A nanobody against Salmonella enterica DNA primase

A leucine on one of the target's helices lies amid the site studied here, touched by both the loops and the framework of the starting nanobody. The target is DNA primase from Salmonella enterica, possibly just one domain. All structures and binding outcomes here are computed, not measured.

Target: MTDILEIIRPHVHLERQGKNYVGLCPFHQEKTPSFTVDPSEQTFCCLGCGAHGDAGEFAKLMLMKGAGAVLNVKPSCRTEFHWSRCRSA

Starting nanobody: QVQLQESGGGLVQAGGSLRLSCAASGTTSGFYIGGWYRQAPGKQREWVAGILKGVPPLYADFVKGRFTISRDNAKNTVFLQMNSLKPEDTAVYYCNRRTSYDEGEDTPWGKGTQVTVSS

Folding the sequences together gives this model.
């Protein structure tokens, strides 16, 4: 199984920040990095747009981004993904 | 720089099969992302199936095991095998391929290939 960092790094410039990695979200426009990857849980979370999940979800969102659709974000992070999983770092 | 050509569409009865091809010219390596998309009249373009390097092939929920994406590395061609076709699958099908680091070089959409499924 491929490490989520190896899947994400080709698409997002990541900087190590403590136990996690942080970068600019590829799914919405921002200037302050809010896209966080947790290598121990093998998940990502963007507090800016609400995108979150595992490597498969990252891949799905990247593929859907190619359709030119505007991603529907903030409510998903609040309702599906418990914020405690995004609080680290 | 990359030119994409879709082919393989046509008219087929419900339950039938078609195999779509997406041939790319100009480059053979560096593609991390490849996908199939479709657009029915009056609807927005939607994602159908795709490959992102390091992840098993992914499919939209409506596919439900009916379609299979594959790649012929020797010819830099991506295929979409469509089985058990339904009238709802009627649309123009497009392919798109891009590299991870080629953010400023969006591959323009081609003319697509029409798939028409009669009931």
């Amino acid at each position: 199984m491929t490490d989520i960092l190896e899947i994400i790094r080709p698409h997002v410039h990541l900087e190590r920040q403590g136990k996690n990695y942080v970068g600019l979200c590829p799914f919405h426009q921002e200037k302050t990095p809010s896209f966080t990857v947790d290598p121990s849980e093998q998940t990502f979370c963007c507090l800016g747009c609400g995108a979150h999940g595992d490597a498969g979800e990252f891949a799905k969102l990247m593929l859907m981004k190619g359709a030119g659709a505007v991603l529907n974000v903030k409510p998903s992070c609040r309702t599906e993904f418990h914020w405690s999983r995004c609080r680290s770092a | 720089q990359v030119q994409l050509q879709e082919s393989g569409g046509g008219l087929v009865q419900a339950g039938g099969s078609l195999r779509l091809s997406c041939a790319a010219s100009g480059t053979t390596s560096g593609f991390y992302i490849g996908g199939w998309y479709r657009q029915a009249p009056g609807k927005q373009r939607e994602w159908v199936a795709g490959i992102l390097k390091g992840v098993p092939p992914l499919y939209a929920d409506f596919v439900k095991g009916r379609f299979t994406i594959s790649r012929d590395n020797a010819k830099n061609t991506v295929f979409l095998q469509m089985n058990s076709l339904k009238p709802e699958d009627t649309a123009v099908y497009y392919c798109n391929r891009r590299t991870s680091y080629d953010e400023g070089e969006d591959t323009p959409w081609g003319k697509g290939t029409q798939v028409t499924v009669s009931s």

Numbering runs sequentially along each chain, not by an antibody scheme. Each round edits the binder's best design so far, called the reference.

Q: Round 1 changes Y to F at position 32, L to G at 58 and Y to F at 101. Y32 touches target P10 and H11, L58 touches target A59, K60 and L63, and Y101 hydrogen-bonds to the target's R9 backbone. Tighter or looser?

A: Far looser, by prediction, with no reliable pose. Losing leucine's nonpolar bulk may hurt, but no edit is isolated.

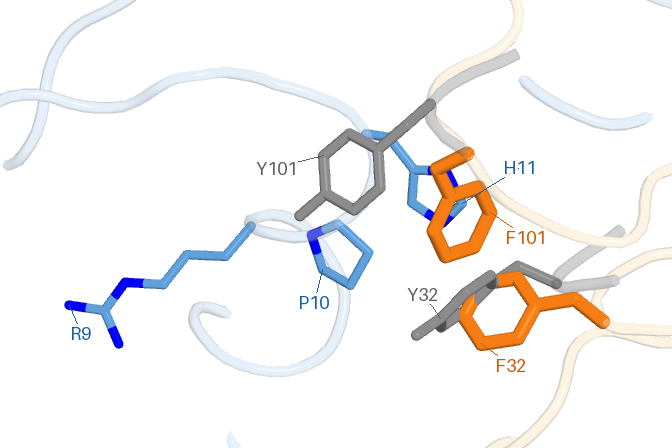
Y to F at 32 and 101, overlaid on the reference pose near target R9, P10 and H11, with old side chains gray, new ones orange and target residues blue. The close-ups each come from a single predicted structure, whose polar contacts are dashed; a bond that most other predictions lack is treated as absent in the text.

Q: Round 2 changes G to T at 50, L to M at 58 and E to Y at 103. G50 grazes target L63, L58 lies against target A59, K60 and L63, and E103 grazes target K65. Is the binder improved?

A: It appears not; predicted binding worsens greatly. No dependable pose emerges, leaving the cause open.

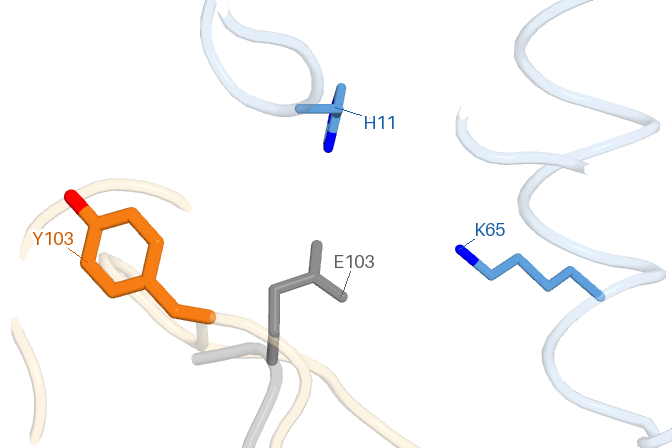
E to Y at 103, overlaid on the reference pose near target H11 and K65.

Q: Round 3 changes V to F at 55, S to R at 100 and Y to D at 101. On the target, these touch I7 and A59, P10, and the R9 backbone, respectively. Does this qualify as a gain?

A: It doesn't; predicted binding plunges and the pose is uncertain. Phenylalanine may crowd valine's spot, though two new charges arrive too.

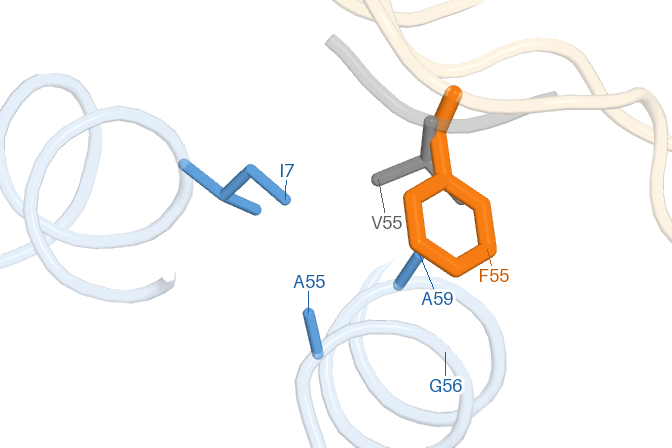
V to F at 55, with target I7 and A59.

Q: Suppose round 4 changes S to H at 100, where serine rests on target P10. What happens?

A: Probably little change in computed binding, so serine stays. Histidine only brushes P10, suggesting that this contact contributes little.

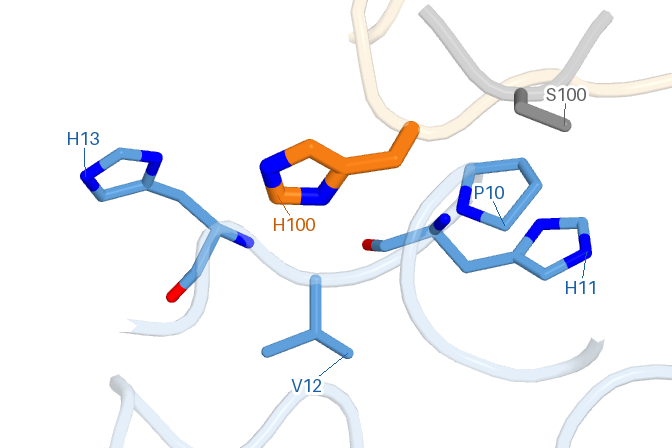
S to H at 100, with target P10 through H13.

Q: Round 5 changes I to Y at 33, which contacts target H11, M62 and L63. How does the variant compare?

A: It falls short of the reference in predicted affinity. Tyrosine keeps only L63, and binder L52 and R98 lose their contacts with target M62, although binder P56 reaches target M1. The larger ring seems to fit poorly among its present neighbours.

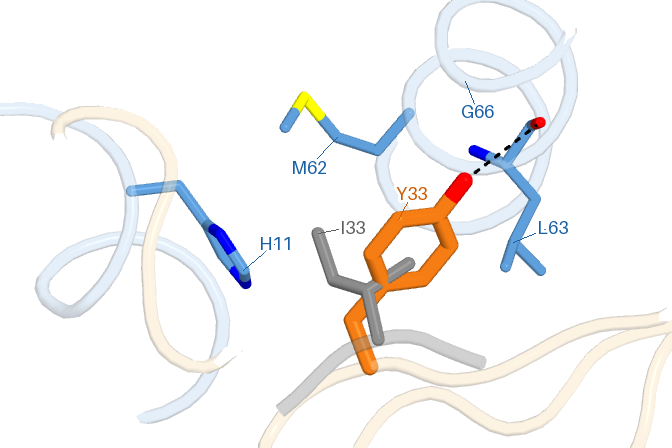
I to Y at 33, with target H11, M62 and L63.

Q: Round 6 changes V to P at 55, which sits against target I7 and A59. Tighter or looser?

A: Much looser in the model, with no trustworthy pose. Proline restricts the backbone and removes its amide hydrogen, so it may distort this CDR2 turn.

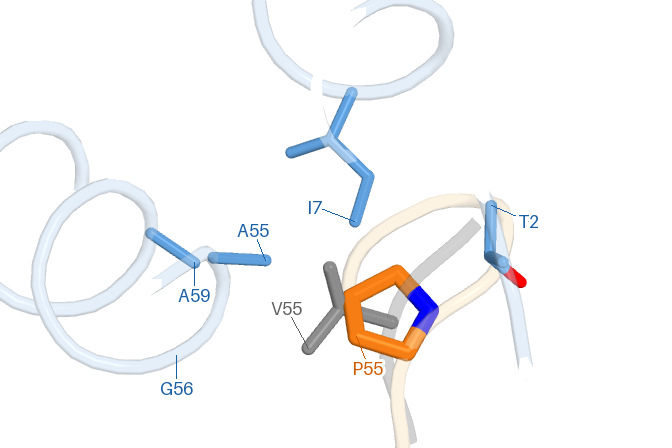
V to P at 55, with target I7 and A59.

Q: Round 7 changes T to I at 28, G to M at 34 and T to S at 107. Only G34 meets the target, grazing L63. Is the binder improved?

A: It appears so; predicted binding rises, and this becomes the reference. The edited residues gain no contacts. However, binder F31 now touches target T2 and E6, and binder I33 adds target A59, while CDR2 loses contacts with target T2, I7 and M62. An indirect loop shift is plausible, but its source is unclear.

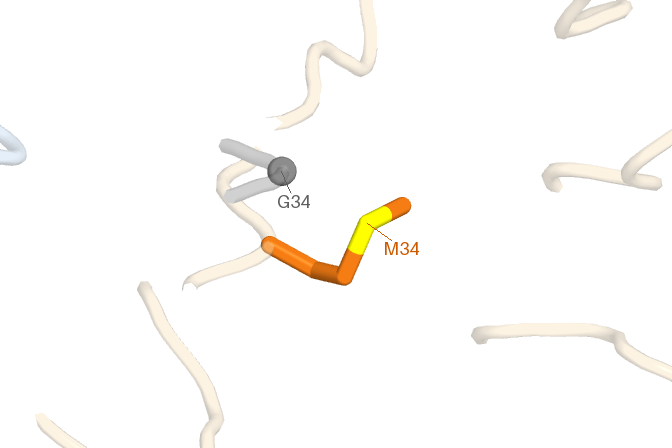
G to M at 34, with no target residue near enough to draw.

Q: Round 8 changes F to L at 31, whose ring meets target T2 and E6. Does this qualify as a gain?

A: It doesn't; predicted binding is flat, and phenylalanine stays. Leucine just skims target E6 and H11, so the ring's contacts seem dispensable.

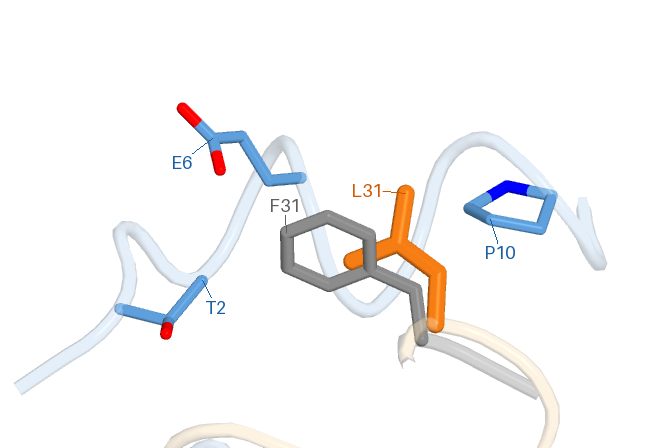
F to L at 31, with target T2, E6 and P10.

Q: Suppose round 9 changes G to S at 54, S to R at 100 and Y to F at 101. G54 grazes target T2, and S100 grazes target P10 and H11. Y101 now lies along target H11 to H13, hydrogen-bonding to H13 and the P10 backbone. What happens?

A: Modelled binding weakens. S54 hydrogen-bonds to target T2 and R100 rests on target P10, but binder V55 loses target A55. F101, lacking a hydroxyl, drops the H13 bond while keeping its other contacts. That loss may contribute, though it is not isolated.

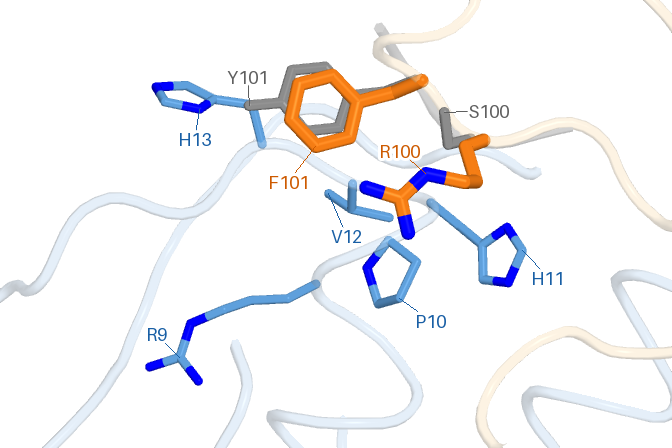
Y to F at 101 and S to R at 100, with target R9 through H13.

Q: Round 10 changes Y to R at 32, L to P at 58 and S to I at 100. Y32 touches target P10, L58 touches target A59, and S100 skims target P10 and H11. How does it compare?

A: It closely matches the reference in predicted affinity and is not kept. R32 has no steady contact, P58 grazes target K60 and L63, and I100 meets target P10. Binder V55 regains target I7, while binder F31 and L52 each lose a contact. Gains and losses may cancel.

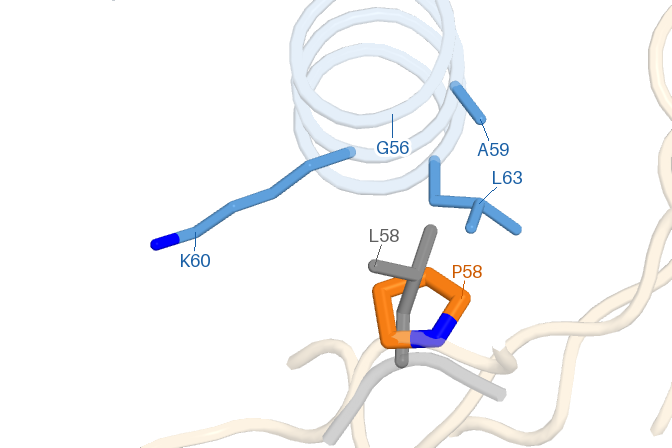
L to P at 58, with target A59, K60 and L63.

Q: Round 11 changes F to I at 31, Y to W at 32 and G to Y at 35. F31 contacts target T2 and E6, Y32 contacts target P10, and G35 grazes target L63. Tighter or looser?

A: Far looser, as computed, without a credible pose. Added bulk at 32 or 35 could cause crowding.

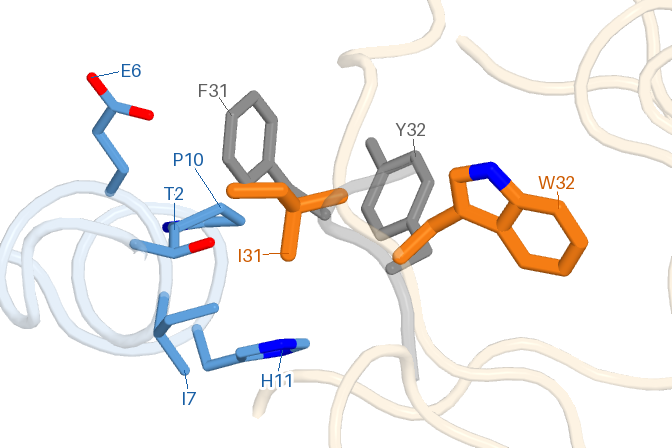
F to I at 31 and Y to W at 32, with target T2, E6, P10 and H11.

Q: Round 12 changes I to Y at 33, L to F at 52 and S back to T at 107. I33 touches target H11, A59, M62 and L63, L52 touches target I7 and A59, and S107 has no steady contact. Is the binder improved?

A: It appears so; predicted binding strengthens, giving a new reference. F52 spans target I7, H11, F58, A59, M62 and L63, and Y33 holds H11, M62 and L63. Binder Y32 and V55 gain contacts, while binder F31 lets go. Phenylalanine plausibly fills this mostly nonpolar patch better, though it is never tested alone. Tyrosine at 33 hurt in round 5, so its effect may depend on its neighbours.

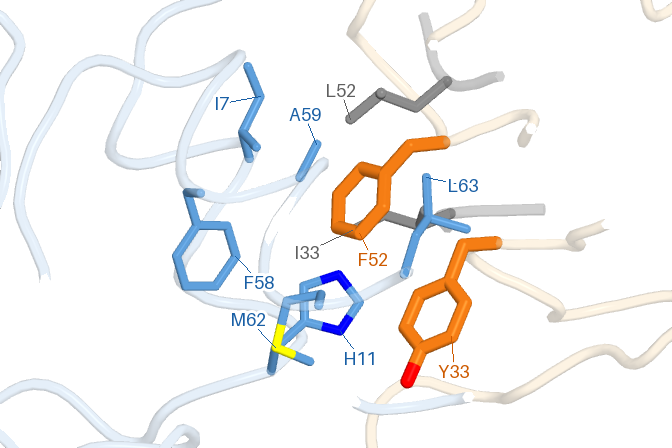
L to F at 52 and I to Y at 33, with target I7, H11, F58, A59, M62 and L63.

Q: Round 13 changes Y to L at 32, which rests on target P10 and H11. Does this qualify as a gain?

A: It qualifies; predicted binding goes up, and leucine is carried forward. The contacts are the same and do not explain the gain. A compact nonpolar side chain may simply fit those two rings better.

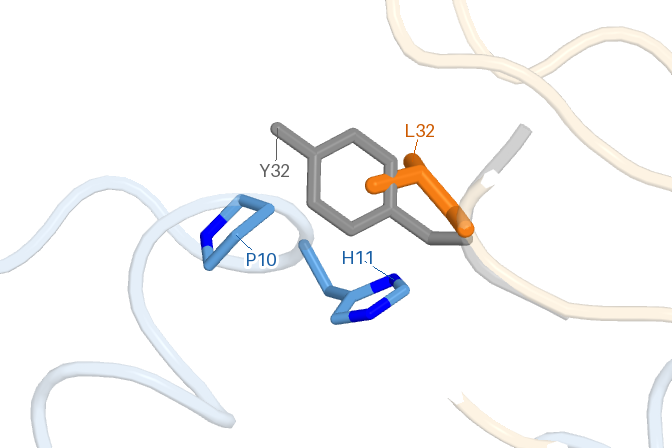
Y to L at 32, with target P10 and H11.

Q: Suppose round 14 changes L to H at 32, still beside target P10 and H11. What happens?

A: Modelled binding weakens. Histidine keeps both partners, and binder Y101 also meets them. As with tyrosine, a ring bearing polar atoms may suit this spot less well than leucine.

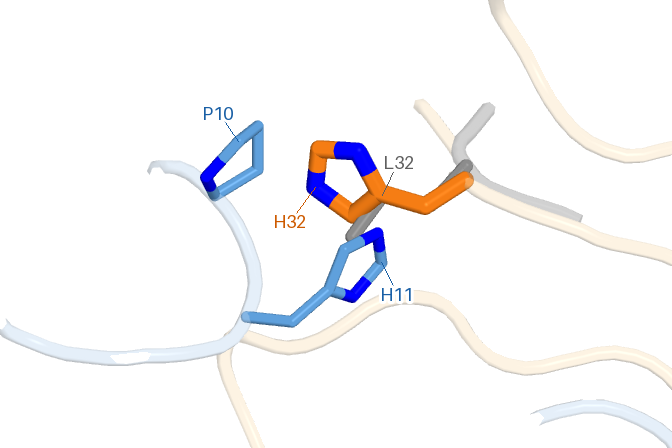
L to H at 32, with target P10 and H11.

Q: Round 15 changes L to E at 58, which covers target A59 and L63. How does it compare?

A: It falls short of the reference in predicted affinity. Glutamate trades both contacts for target G56 and forms no salt bridge with nearby target K60. Binder V55 gains target A55, but binder W109 loses target G66. A charge probably suits this nonpolar surface poorly.

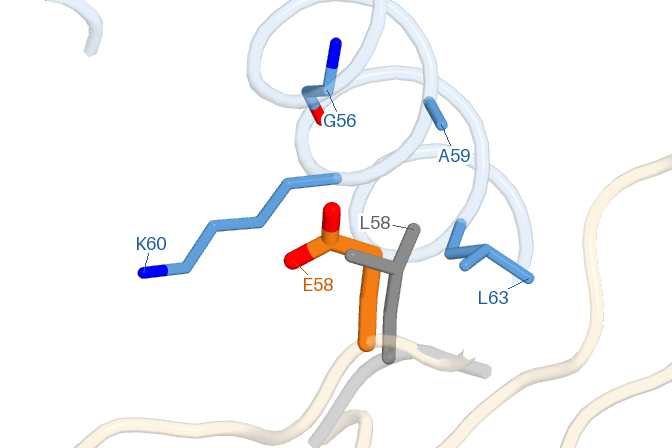
L to E at 58, with target G56, A59, K60 and L63.

Q: Round 16 changes G to S at 35, which grazes target L63. Tighter or looser?

A: Neither, really, by prediction, so glycine stays. Serine also skims L63. Binder L58 gains target K60, while binder Y33 and W109 each lose a contact. There seems to be room for a small side chain.

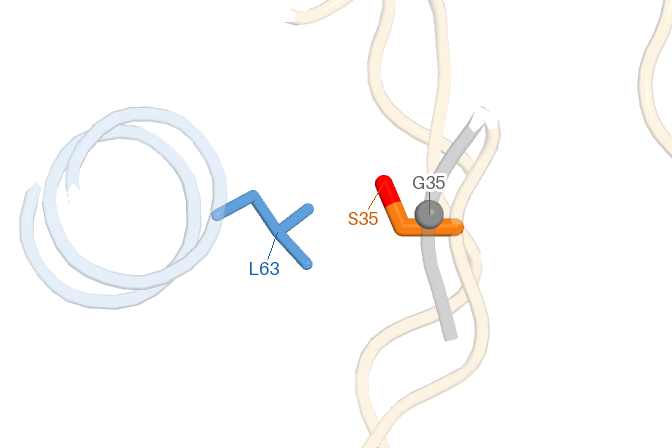
G to S at 35, with target L63.

Q: Round 17 changes G to V at 35, G to Y at 50 and V to W at 55. Both glycines brush target L63, and V55 contacts target I7 and A59. Is the binder improved?

A: It appears not; predicted binding drops sharply, with no convincing pose. All three edits add bulk, so crowding is plausible.

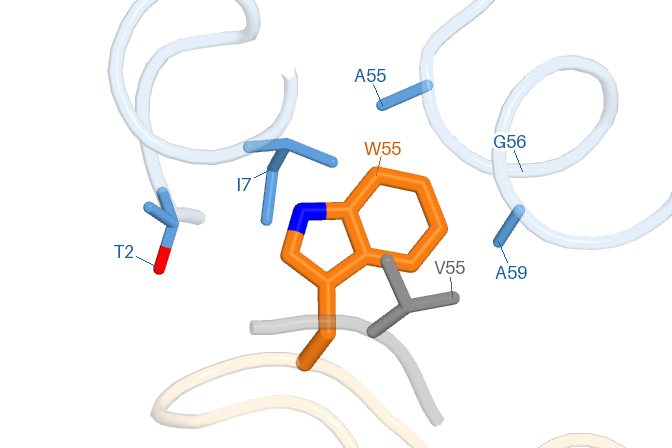
V to W at 55, with target I7, A55 and A59.

The best design comes from round 13 and is predicted to bind far better than the start, with a confident modelled interface. It carries I28, L32, Y33, M34 and F52.

Final nanobody: QVQLQESGGGLVQAGGSLRLSCAASGTISGFLYMGWYRQAPGKQREWVAGIFKGVPPLYADFVKGRFTISRDNAKNTVFLQMNSLKPEDTAVYYCNRRTSYDEGEDTPWGKGTQVTVSS

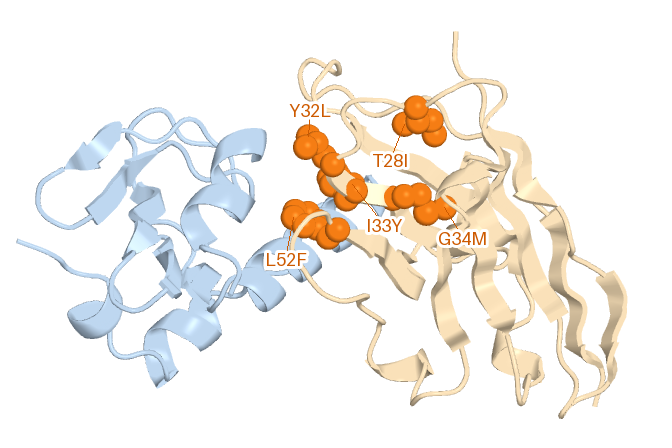
The whole final complex, with the target pale blue, the binder pale orange and side chains differing from the start as orange spheres.

The predictions favor nonpolar coverage of target I7, A59, M62 and L63 and of neighbouring P10 and H11. On the binder, that means aromatic F52 paired with Y33, compact L32, and aliphatic V55 and L58. Framework residues W47, Y37 and W109, never edited, cover the target helix from K60 to A67. Polar anchors come from binder Y37 to the target L63 backbone, binder G54 to target T2, and binder D61 in a salt bridge with target K60.

The predictions disfavor proline at binder position 55, glutamate at 58, histidine at 32, and tyrosine at 33 as a lone edit to the starting design. They also lean toward small residues at 35 and 50 and away from aromatics at 55, although that evidence comes from combined edits.